The starting design was an 80-residue minibinder set against an iron-containing alcohol dehydrogenase from Enterobacteriaceae, or possibly one domain of that enzyme. All structures and binding effects described here were computed, not measured.

Target sequence: MLKVIQSPAKYLQGPDASTLFGQYAKNLADSFFVIADDFVMKLAGEKVLNGLHSHDISCHAERFNGECSHVEINRLIAILKKHGCRGVVGIGGGKTLDTAKAIGYYQKLPVVVIPTIASTDAPTSALSVIYTEAGEFEEYLIYPKNPDMVVMKKKKKKKKKKKRQIKKK

Starting binder sequence: GKKNFFENEEIILDVDEEEIKEFRKKLKKALKKYAPKAKMKLKKLKDGYEIFVTKIEFDYLEDKLAFDKALFKELVKLSQ

In silico complex, binder last:
């Protein structure tokens, strides 16, 4: 009976997730290829890049074009190779995360996923849905392991509110 | 086909005591259902909690996927 043994997957969640990520990212790679669409890069990606830089981890960010297709995956892989990155980060929704997982699978690199949108599916799973450039379903890629790290932002805790007092009637 | 899957999970959460009690309860329930041999350790941190789960074993990919989905669902609840 074949057994598959994986190193621990790591789930990191907190209000300072980009700083916490930098602390643990060194255990995965000394450099990262980071993908997100333009909107997500501006809103969330800059904090992630700054968190990596504050831990002396080099990175190269690229715009994800919006479709998890073999054409886009191959385009991004060529850029990754040019810059010699040793890990992959996807920031965003399911298609961005699926693309990061595919890149890491093909390049045999560690994968970090940073979901920005809640989903009914498990975007952190060992699966990507591949589409044609026209947006039509093409295939599933099923991977031997989950992403190496999942990082989730949480709004900062507020002090607990005082308990409601029961008013006399 | 059948494959055996092994996992260890390290989960680091910046949550309060009420939140960790609920999450731990839900995680234990999922482990009993899908990976009953798993062992859980909870450690309080300066700013939250660390959960280390070892000996997570599945016989089938679909059980692994179902557990992963259940865990992610509980993590999403905490992000709100």
């Amino acid at each position: 009976m074949l057994k598959v043994i994986q190193s621990p997957a790591k789930y990191l969640q907190g209000p300072d997730a980009s700083t916490l990520f930098g602390q643990y990212a060194k255990n995965l790679a000394d450099s990262f290829f980071v993908i997100a669409d333009d909107f997500v890069m501006k809103l969330a990606g800059e904090k992630v890049l700054n968190g990596l830089h504050s831990h002396d981890i080099s990175c190269h960010a690229e715009r994800f074009n919006g479709e998890c297709s073999h054409v886009e995956i191959n385009r991004l892989i060529a850029i990754l190779k040019k810059h010699g990155c040793r890990g992959v980060v996807g920031i965003g929704g399911g298609k961005t995360l699926d693309t990061a997982k595919a890149i890491g699978y093909y390049q045999k690199l560690p994968v970090v996923v940073i979901p920005t949108i809640a989903s009914t599916d498990a975007p952190t799973s060992a699966l990507s849905v591949i589409y044609t450039e026209a947006g039509e379903f093409e295939e599933y890629l099923i991977y031997p392991k989950n992403p190496d790290m999942v990082v989730m932002k949480k709004k900062k805790k507020k002090k607990k509110k005082k308990k409601r007092q029961i008013k006399k009637k | 086909g059948k494959k055996n899957f092994f996992e260890n999970e390290e989960i680091i959460l910046d949550v309060d005591e009420e939140e960790i009690k609920e999450f731990r309860k839900k995680l234990k329930k999922a482990l009993k259902k899908y990976a009953p041999k798993a062992k859980m350790k909870l450690k309080k941190l300066k700013d939250g909690y660390e959960i280390f789960v070892t000996k997570i074993e599945f016989d089938y990919l679909e059980d692994k996927l179902a557990f992963d989905k259940a865990l992610f669902k509980e993590l999403v609840k905490l992000s709100q």

In the model, the binder's first strand lay alongside a target strand. Binder Asn8, Glu10, Ile12 and the loop residue Asp14 formed backbone hydrogen bonds along target Ala9, Tyr11 and Gln13. The binder's second helix placed Leu71 and Leu75 against target Tyr11, and Phe72 against target Pro115, Pro123, Thr124 and Met152. Glutamates on its first helix paired with lysines near the target's C-terminus.

Each variant below was compared with the parent sequence, meaning the best design up to that point. Swaps always refer to binder positions.

## Variant 1: F6L/D16F/L71Y

The F6L/D16F/L71Y variant's affinity for the target was estimated to be far lower than that of the parent sequence. Binder Phe6 had rested on target Lys3 and Val4, binder Asp16 had grazed target Lys157, and binder Leu71 had covered target Tyr11. The variant could not be placed reliably on the target, leaving no new contacts to interpret and no way to single out a swap.

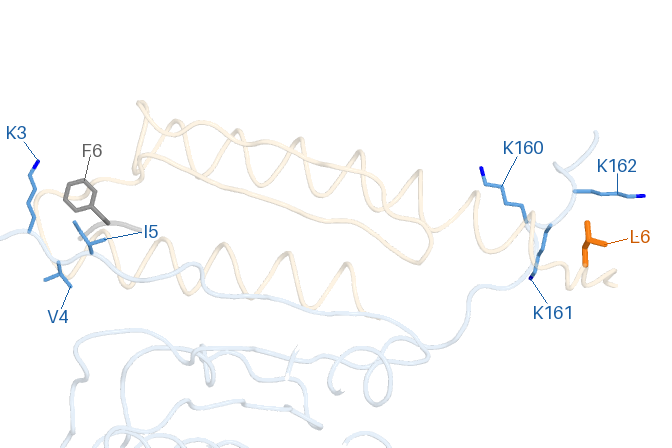
F6L laid onto the earlier design's pose near target Lys3, Val4 and Ile5, with the old side chain gray, the new one orange and target residues blue. Dashes in these pictures mark polar contacts in a single prediction; the text goes by what most predictions agree on, which may be fewer bonds.

## Variant 2: F72Y

With F72Y engineered into the binder, the target was predicted to find it a tighter partner. The ring stayed against target Pro123, Thr124 and Met152, and in this model exchanged Pro115 for Asp121 and Ala122. Tyrosine preserves aromatic packing and adds a hydroxyl, which may have suited the partly polar target loop, although no new hydrogen bond appeared. F72Y was carried forward.

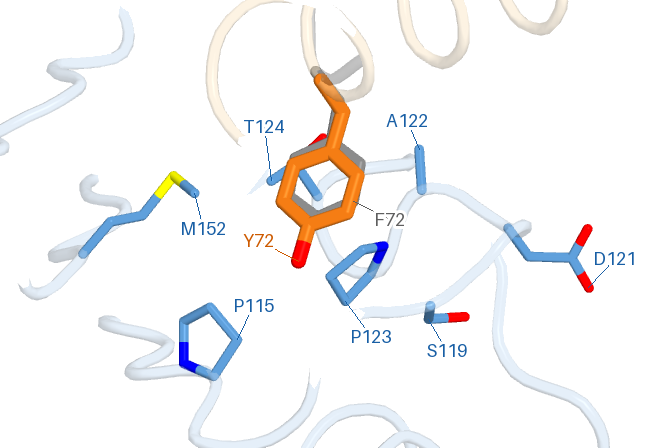
F72Y among target Pro115, Asp121, Ala122, Pro123, Thr124 and Met152.

## Variant 3: D14Q

Of the parent sequence and the D14Q variant, the better predicted binder was the variant. Binder Gln14, just past the first strand, kept the backbone hydrogen bond to target Gln13 and the contact with Pro15, while also reaching target Gly14 and Leu20. A longer, neutral side chain probably lay more comfortably on this largely nonpolar patch. Elsewhere, binder Glu9 met target Tyr11, and binder Leu78 engaged target Gln13 and Lys154. D14Q joined F72Y in the parent sequence.

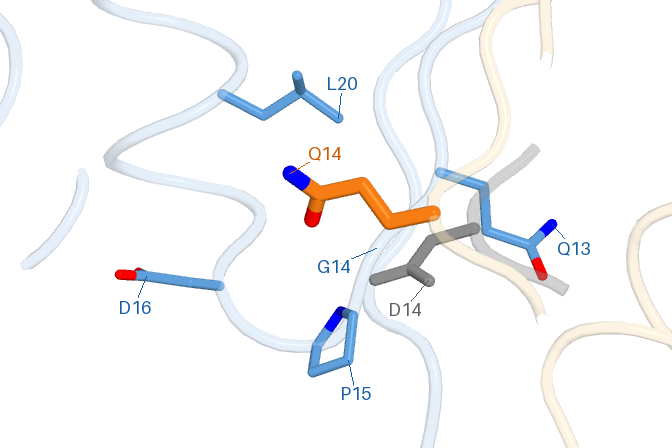
D14Q beside target Gln13, Gly14, Pro15 and Leu20.

## Variant 4: K3H/D16S/S79N

In the model, K3H/D16S/S79N rendered the binder much less sticky toward the target. Binder position 3 lost a faint contact with target Leu2 and Lys3, and Ser16 gave up the salt bridge that binder Asp16 made with target Lys157. At binder position 79, hydrogen bonding shifted from target Gln13 and Lys155 to the backbone of Lys153 and Lys155. The missing charge pair was a plausible cause, but the swaps were not tested separately.

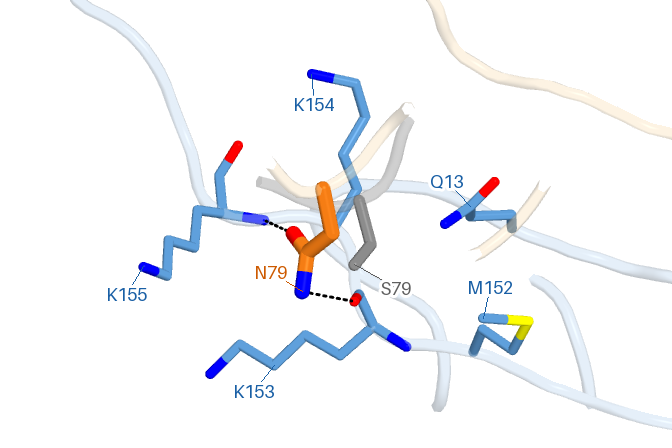
S79N near target Gln13, Lys153, Lys154 and Lys155.

## Variant 5: K28E

In silico, the K28E variant's affinity was on par with that of the parent sequence. Neither lysine nor glutamate at this first-helix position made lasting contact with the target, which probably explained why a full charge reversal mattered so little. The swap was not kept.

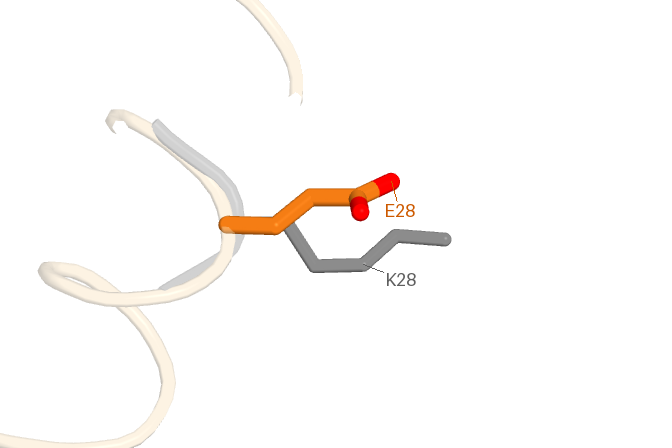
K28E, with no target residue close enough to be drawn.

## Variant 6: E19R

The E19R variant's affinity was estimated to fall far below that of the parent sequence. Binder Glu19, also on the first helix, had formed salt bridges with target Lys154 and Lys157. Arginine put a positive charge beside those same lysines, presumably turning attraction into repulsion. Binder Leu78 also lost its hold on target Gln13 and Lys154.

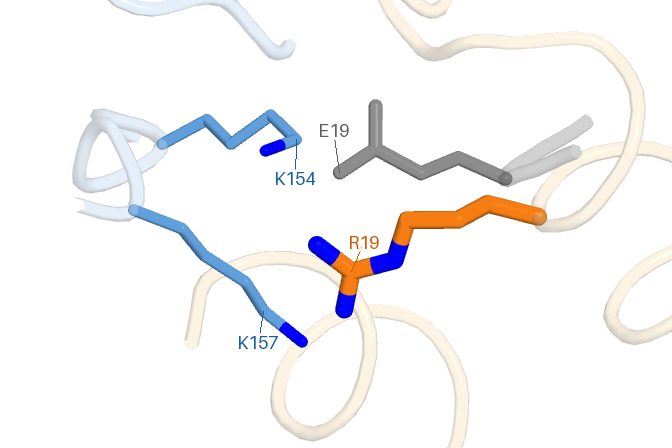
E19R beside target Lys154 and Lys157.

## Variant 7: K2S

With K2S built in, the binder was expected to be an essentially unchanged partner for the target. Position 2, in the binder's opening loop, had no persistent target contact as either lysine or serine. Binder Glu10 stopped packing against target Lys10, apparently at little cost. The parent sequence stayed as it was.

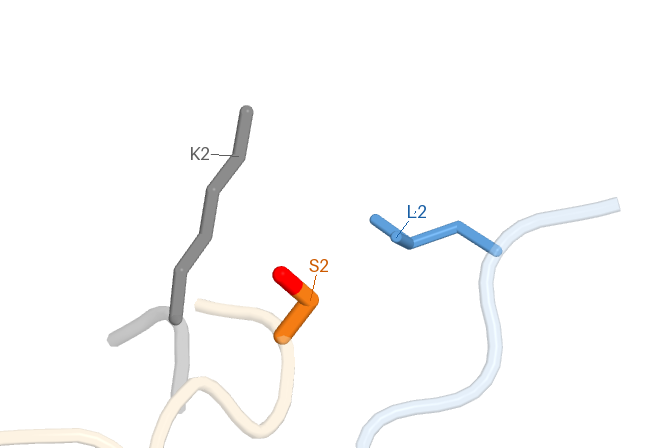
K2S near target Leu2.

## Variant 8: G48A

Between the parent sequence and the G48A variant, neither was clearly the better binder in the computation. This binder loop position stayed off the interface with or without the added methyl group. Packing of binder Glu9 and Glu10 against target Tyr11 and Lys10 dropped away, a reminder that small contact changes need not alter an outcome. G48A was not adopted.

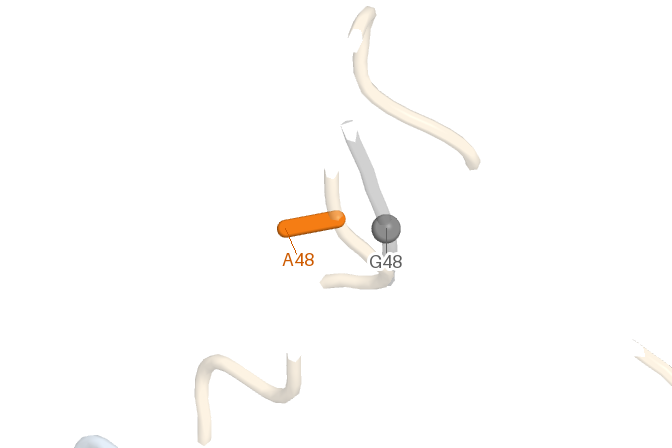
G48A, with no target residue within drawing range.

## Variant 9: I12M/D16E/L61N

As modelled, I12M/D16E/L61N left the binder far less sticky toward the target. Binder Ile12 had nestled against target Lys10, Leu12 and Tyr24 while its backbone paired with Tyr11 and Gln13. Met12 lost that packing and paired with target Ala9 and Tyr11 as the binder shifted, suggesting that the strand had slipped out of register. Binder Glu16 formed a salt bridge with target Lys154 in place of Lys157, and binder Asn61 lost leucine's contact with target Ile142. Any of the swaps could have contributed.

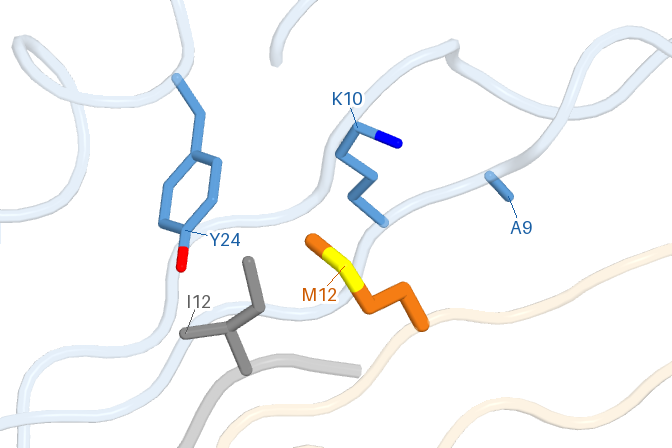
I12M near target Ala9, Lys10 and Tyr24, with the old binder laid onto the new pose.

## Variant 10: D16W

In silico, the D16W variant's affinity declined sharply relative to the parent sequence. Tryptophan spread across target Pro15, Lys154, Lys156 and Lys157 and hydrogen-bonded to the backbone of Lys155, but the salt bridge to Lys157 was gone. Binder Val15 and Lys64 also let go of target Lys154 and Asn146, respectively. Broader contact seemed a poor substitute for a negative charge beside this lysine-rich stretch.

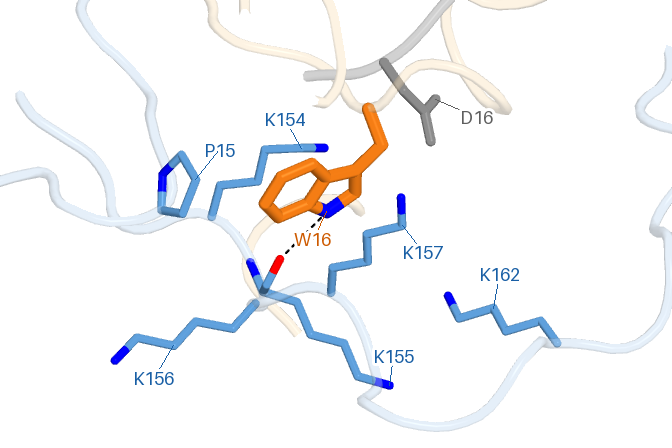
D16W among target Pro15 and Lys154 through Lys157.

## Variant 11: E19D

The estimated affinity of the E19D variant was much lower than that of the parent sequence. No trustworthy binding arrangement emerged, so contacts could not explain the result. Aspartate keeps the charge but is one methylene shorter, and it may have been unable to reach target Lys154 and Lys157 as binder Glu19 had.

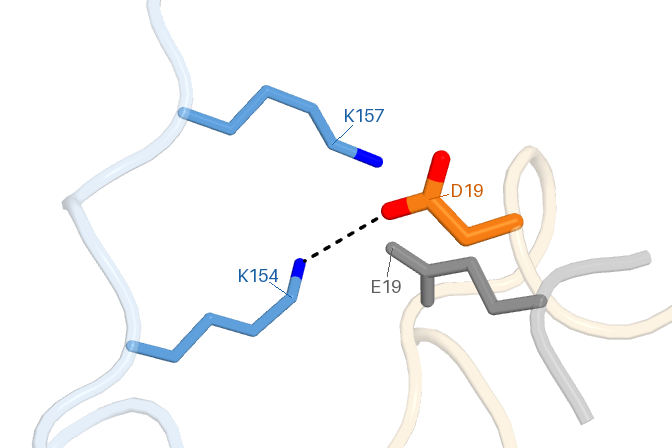
E19D with target Lys154 and Lys157.

## Variant 12: I12L/Y72T/S79E

Once I12L/Y72T/S79E was introduced, the target was predicted to find the binder a far looser partner. Binder Leu12 reproduced isoleucine's contacts. Binder Thr72 touched target Ala122 and Pro123 and hydrogen-bonded to Thr124, but no longer reached Pro115 or Met152. Binder Glu79 kept the backbone bond to target Lys155 and leaned on Lys153, while losing the bond to Gln13. Removing the aromatic ring may have left its site underfilled, though the other swaps could not be ruled out.

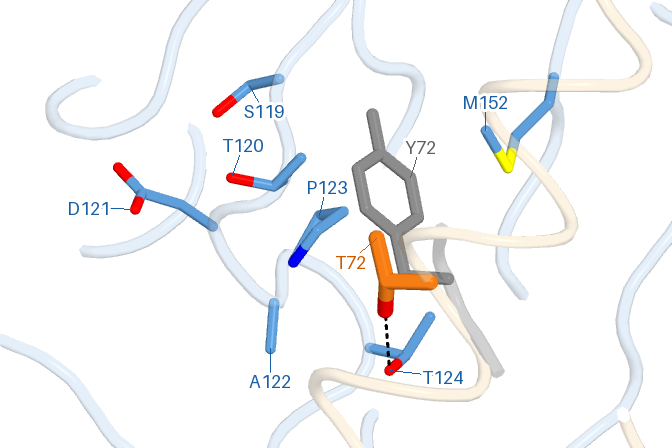
Y72T beside target Ser119 through Thr124 and Met152.

## Variant 13: D16R

Of the parent sequence and the D16R variant, the parent was by far the better predicted binder. Arginine lay against target Lys154 and Lys157 and hydrogen-bonded to the backbone of Lys155, but it replaced a salt bridge with a positive charge close to Lys154. Binder Asn8 also lost its backbone bond to target Ala9. As with tryptophan, new contacts apparently failed to make up for the missing acid.

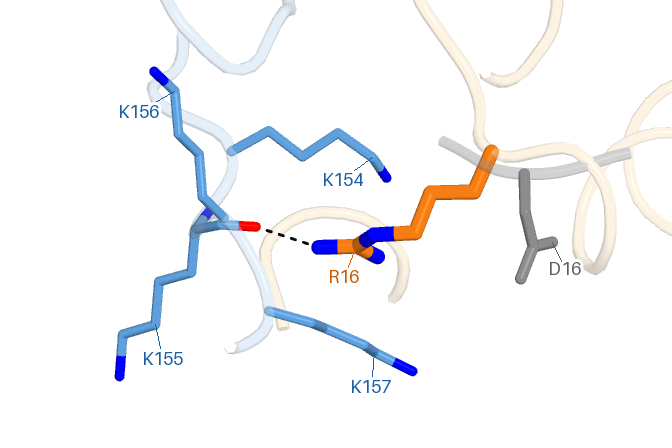
D16R near target Lys154 through Lys157, with the old binder laid onto the new pose.

## Variant 14: S79Q

In the computation, S79Q made the binder less sticky toward the target. Binder Ser79, at the end of the second helix, had made hydrogen bonds involving backbone atoms with target Gln13 and Lys155. Glutamine traded these for packing on target Met152, and neighboring binder Leu78 lost its hydrogen bond to target Lys154. A small residue may have let the helix end sit closer, consistent with the losses in the variants containing Asn79 and Glu79.

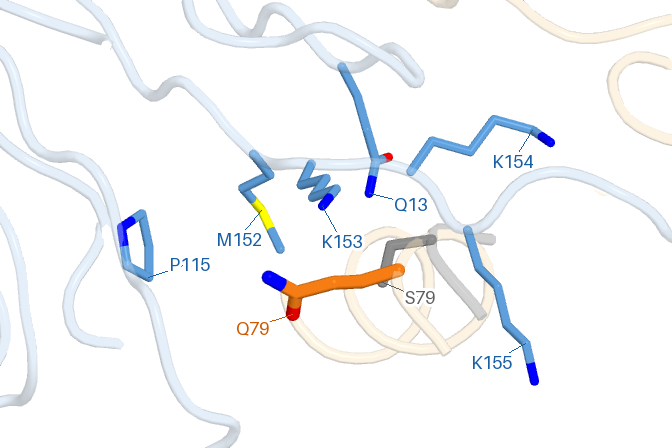
S79Q near target Gln13, Pro115 and Met152 through Lys155.

## Variant 15: N8E/E9I/F52V

In silico, the N8E/E9I/F52V variant's affinity improved greatly over that of the parent sequence. Binder Glu8 kept asparagine's packing on target Pro8 and its backbone bond to Ala9. Binder Ile9 lay on target Tyr11, as glutamate had, and position 52 on the binder's third strand remained without a stable target contact.

The contact partners were unchanged, so they did not explain the gain. Isoleucine favors strands and could have offered the tyrosine ring a better nonpolar surface, but no swap was tested alone. All three entered the parent sequence.

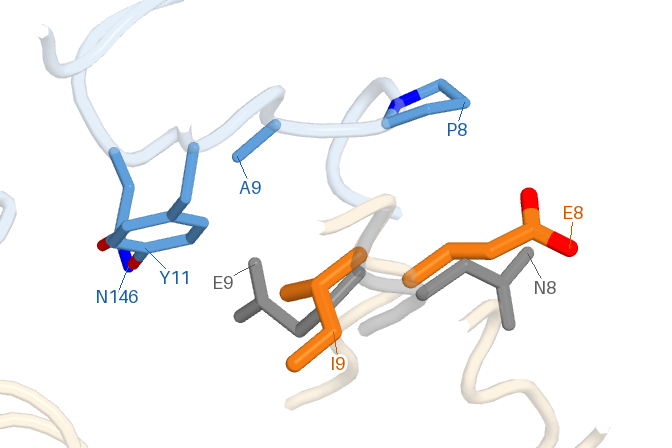
N8E and E9I beside target Pro8, Ala9, Tyr11 and Asn146.

## Variant 16: K2I/F6K/E19W

The K2I/F6K/E19W variant's affinity was estimated to be lower than that of the new parent sequence. Binder positions 2 and 6 had no lasting target contact before or after the swaps. Binder Trp19 rested on target Lys154 but could not form glutamate's salt bridges to Lys154 and Lys157. That loss was the likeliest cause, given the earlier swaps at position 19, although it was not isolated here.

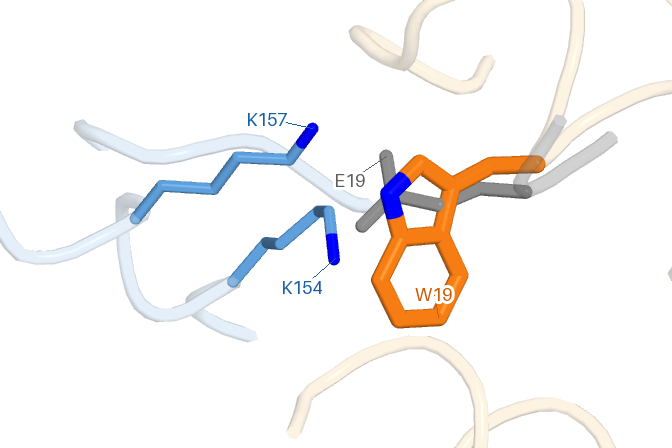
E19W beside target Lys154 and Lys157.

## Variant 17: E7P

With E7P engineered in, the target was expected to find the binder a looser partner. Binder Glu7 had only brushed target Asn146, and proline only brushed target Gln6, so local contacts explained little. Farther away, binder Tyr72 lost contact with target Ala122. Proline restricts the backbone and lacks an amide hydrogen, and it may have disturbed the first strand just ahead of its pairing with the target. The swap was not kept.

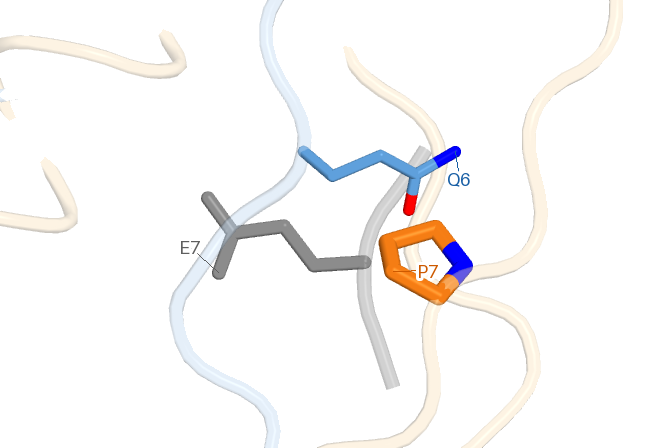
E7P near target Gln6, with the old binder laid onto the new pose.

## The final design and what the target wants

The best design overall was variant 15, which carried N8E/E9I/D14Q/F52V/F72Y relative to the start. It was predicted to bind far better than the starting design, and its interface was modelled with confidence.

Final binder sequence: GKKNFFEEIEIILQVDEEEIKEFRKKLKKALKKYAPKAKMKLKKLKDGYEIVVTKIEFDYLEDKLAFDKALYKELVKLSQ

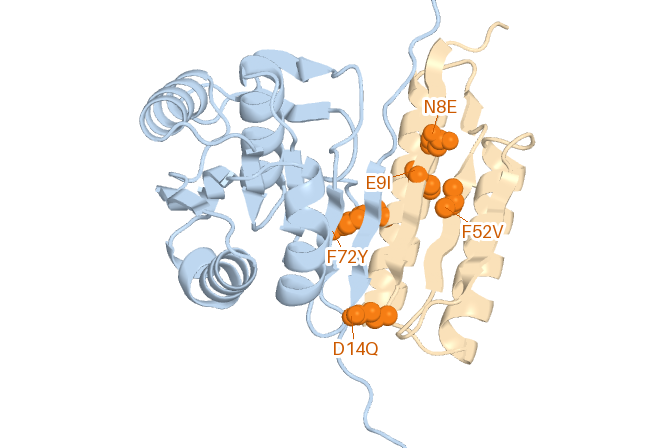
The whole final complex, with the target pale blue, the binder pale orange and side chains that differ from the start as orange spheres.

The predictions favored a binder whose positions 8, 10, 12 and 14 paired in register with the backbone of target Ala9, Tyr11 and Gln13. In the best design, binder Ile9 and Ile11 covered target Tyr11, and binder Ile12 met target Leu12 and Tyr24, although Ile9 was supported only jointly with Glu8 and Val52. Neutral glutamine was preferred to aspartate at position 14.

On the second helix, the models favored an aromatic ring at 72, with tyrosine ahead of phenylalanine, and a small serine at 79. Binder leucines at 61, 71, 75 and 78 supplied further packing. Facing target Lys154 and Lys157, the preference was for acids, specifically aspartate at 16 and the longer glutamate at 19.

The predictions argued against positive or bulky aromatic residues at 16 and 19, a shorter acid at 19, larger side chains at 79 and proline at 7. Single swaps away from the interface, at 2, 28 and 48, offered no computed benefit.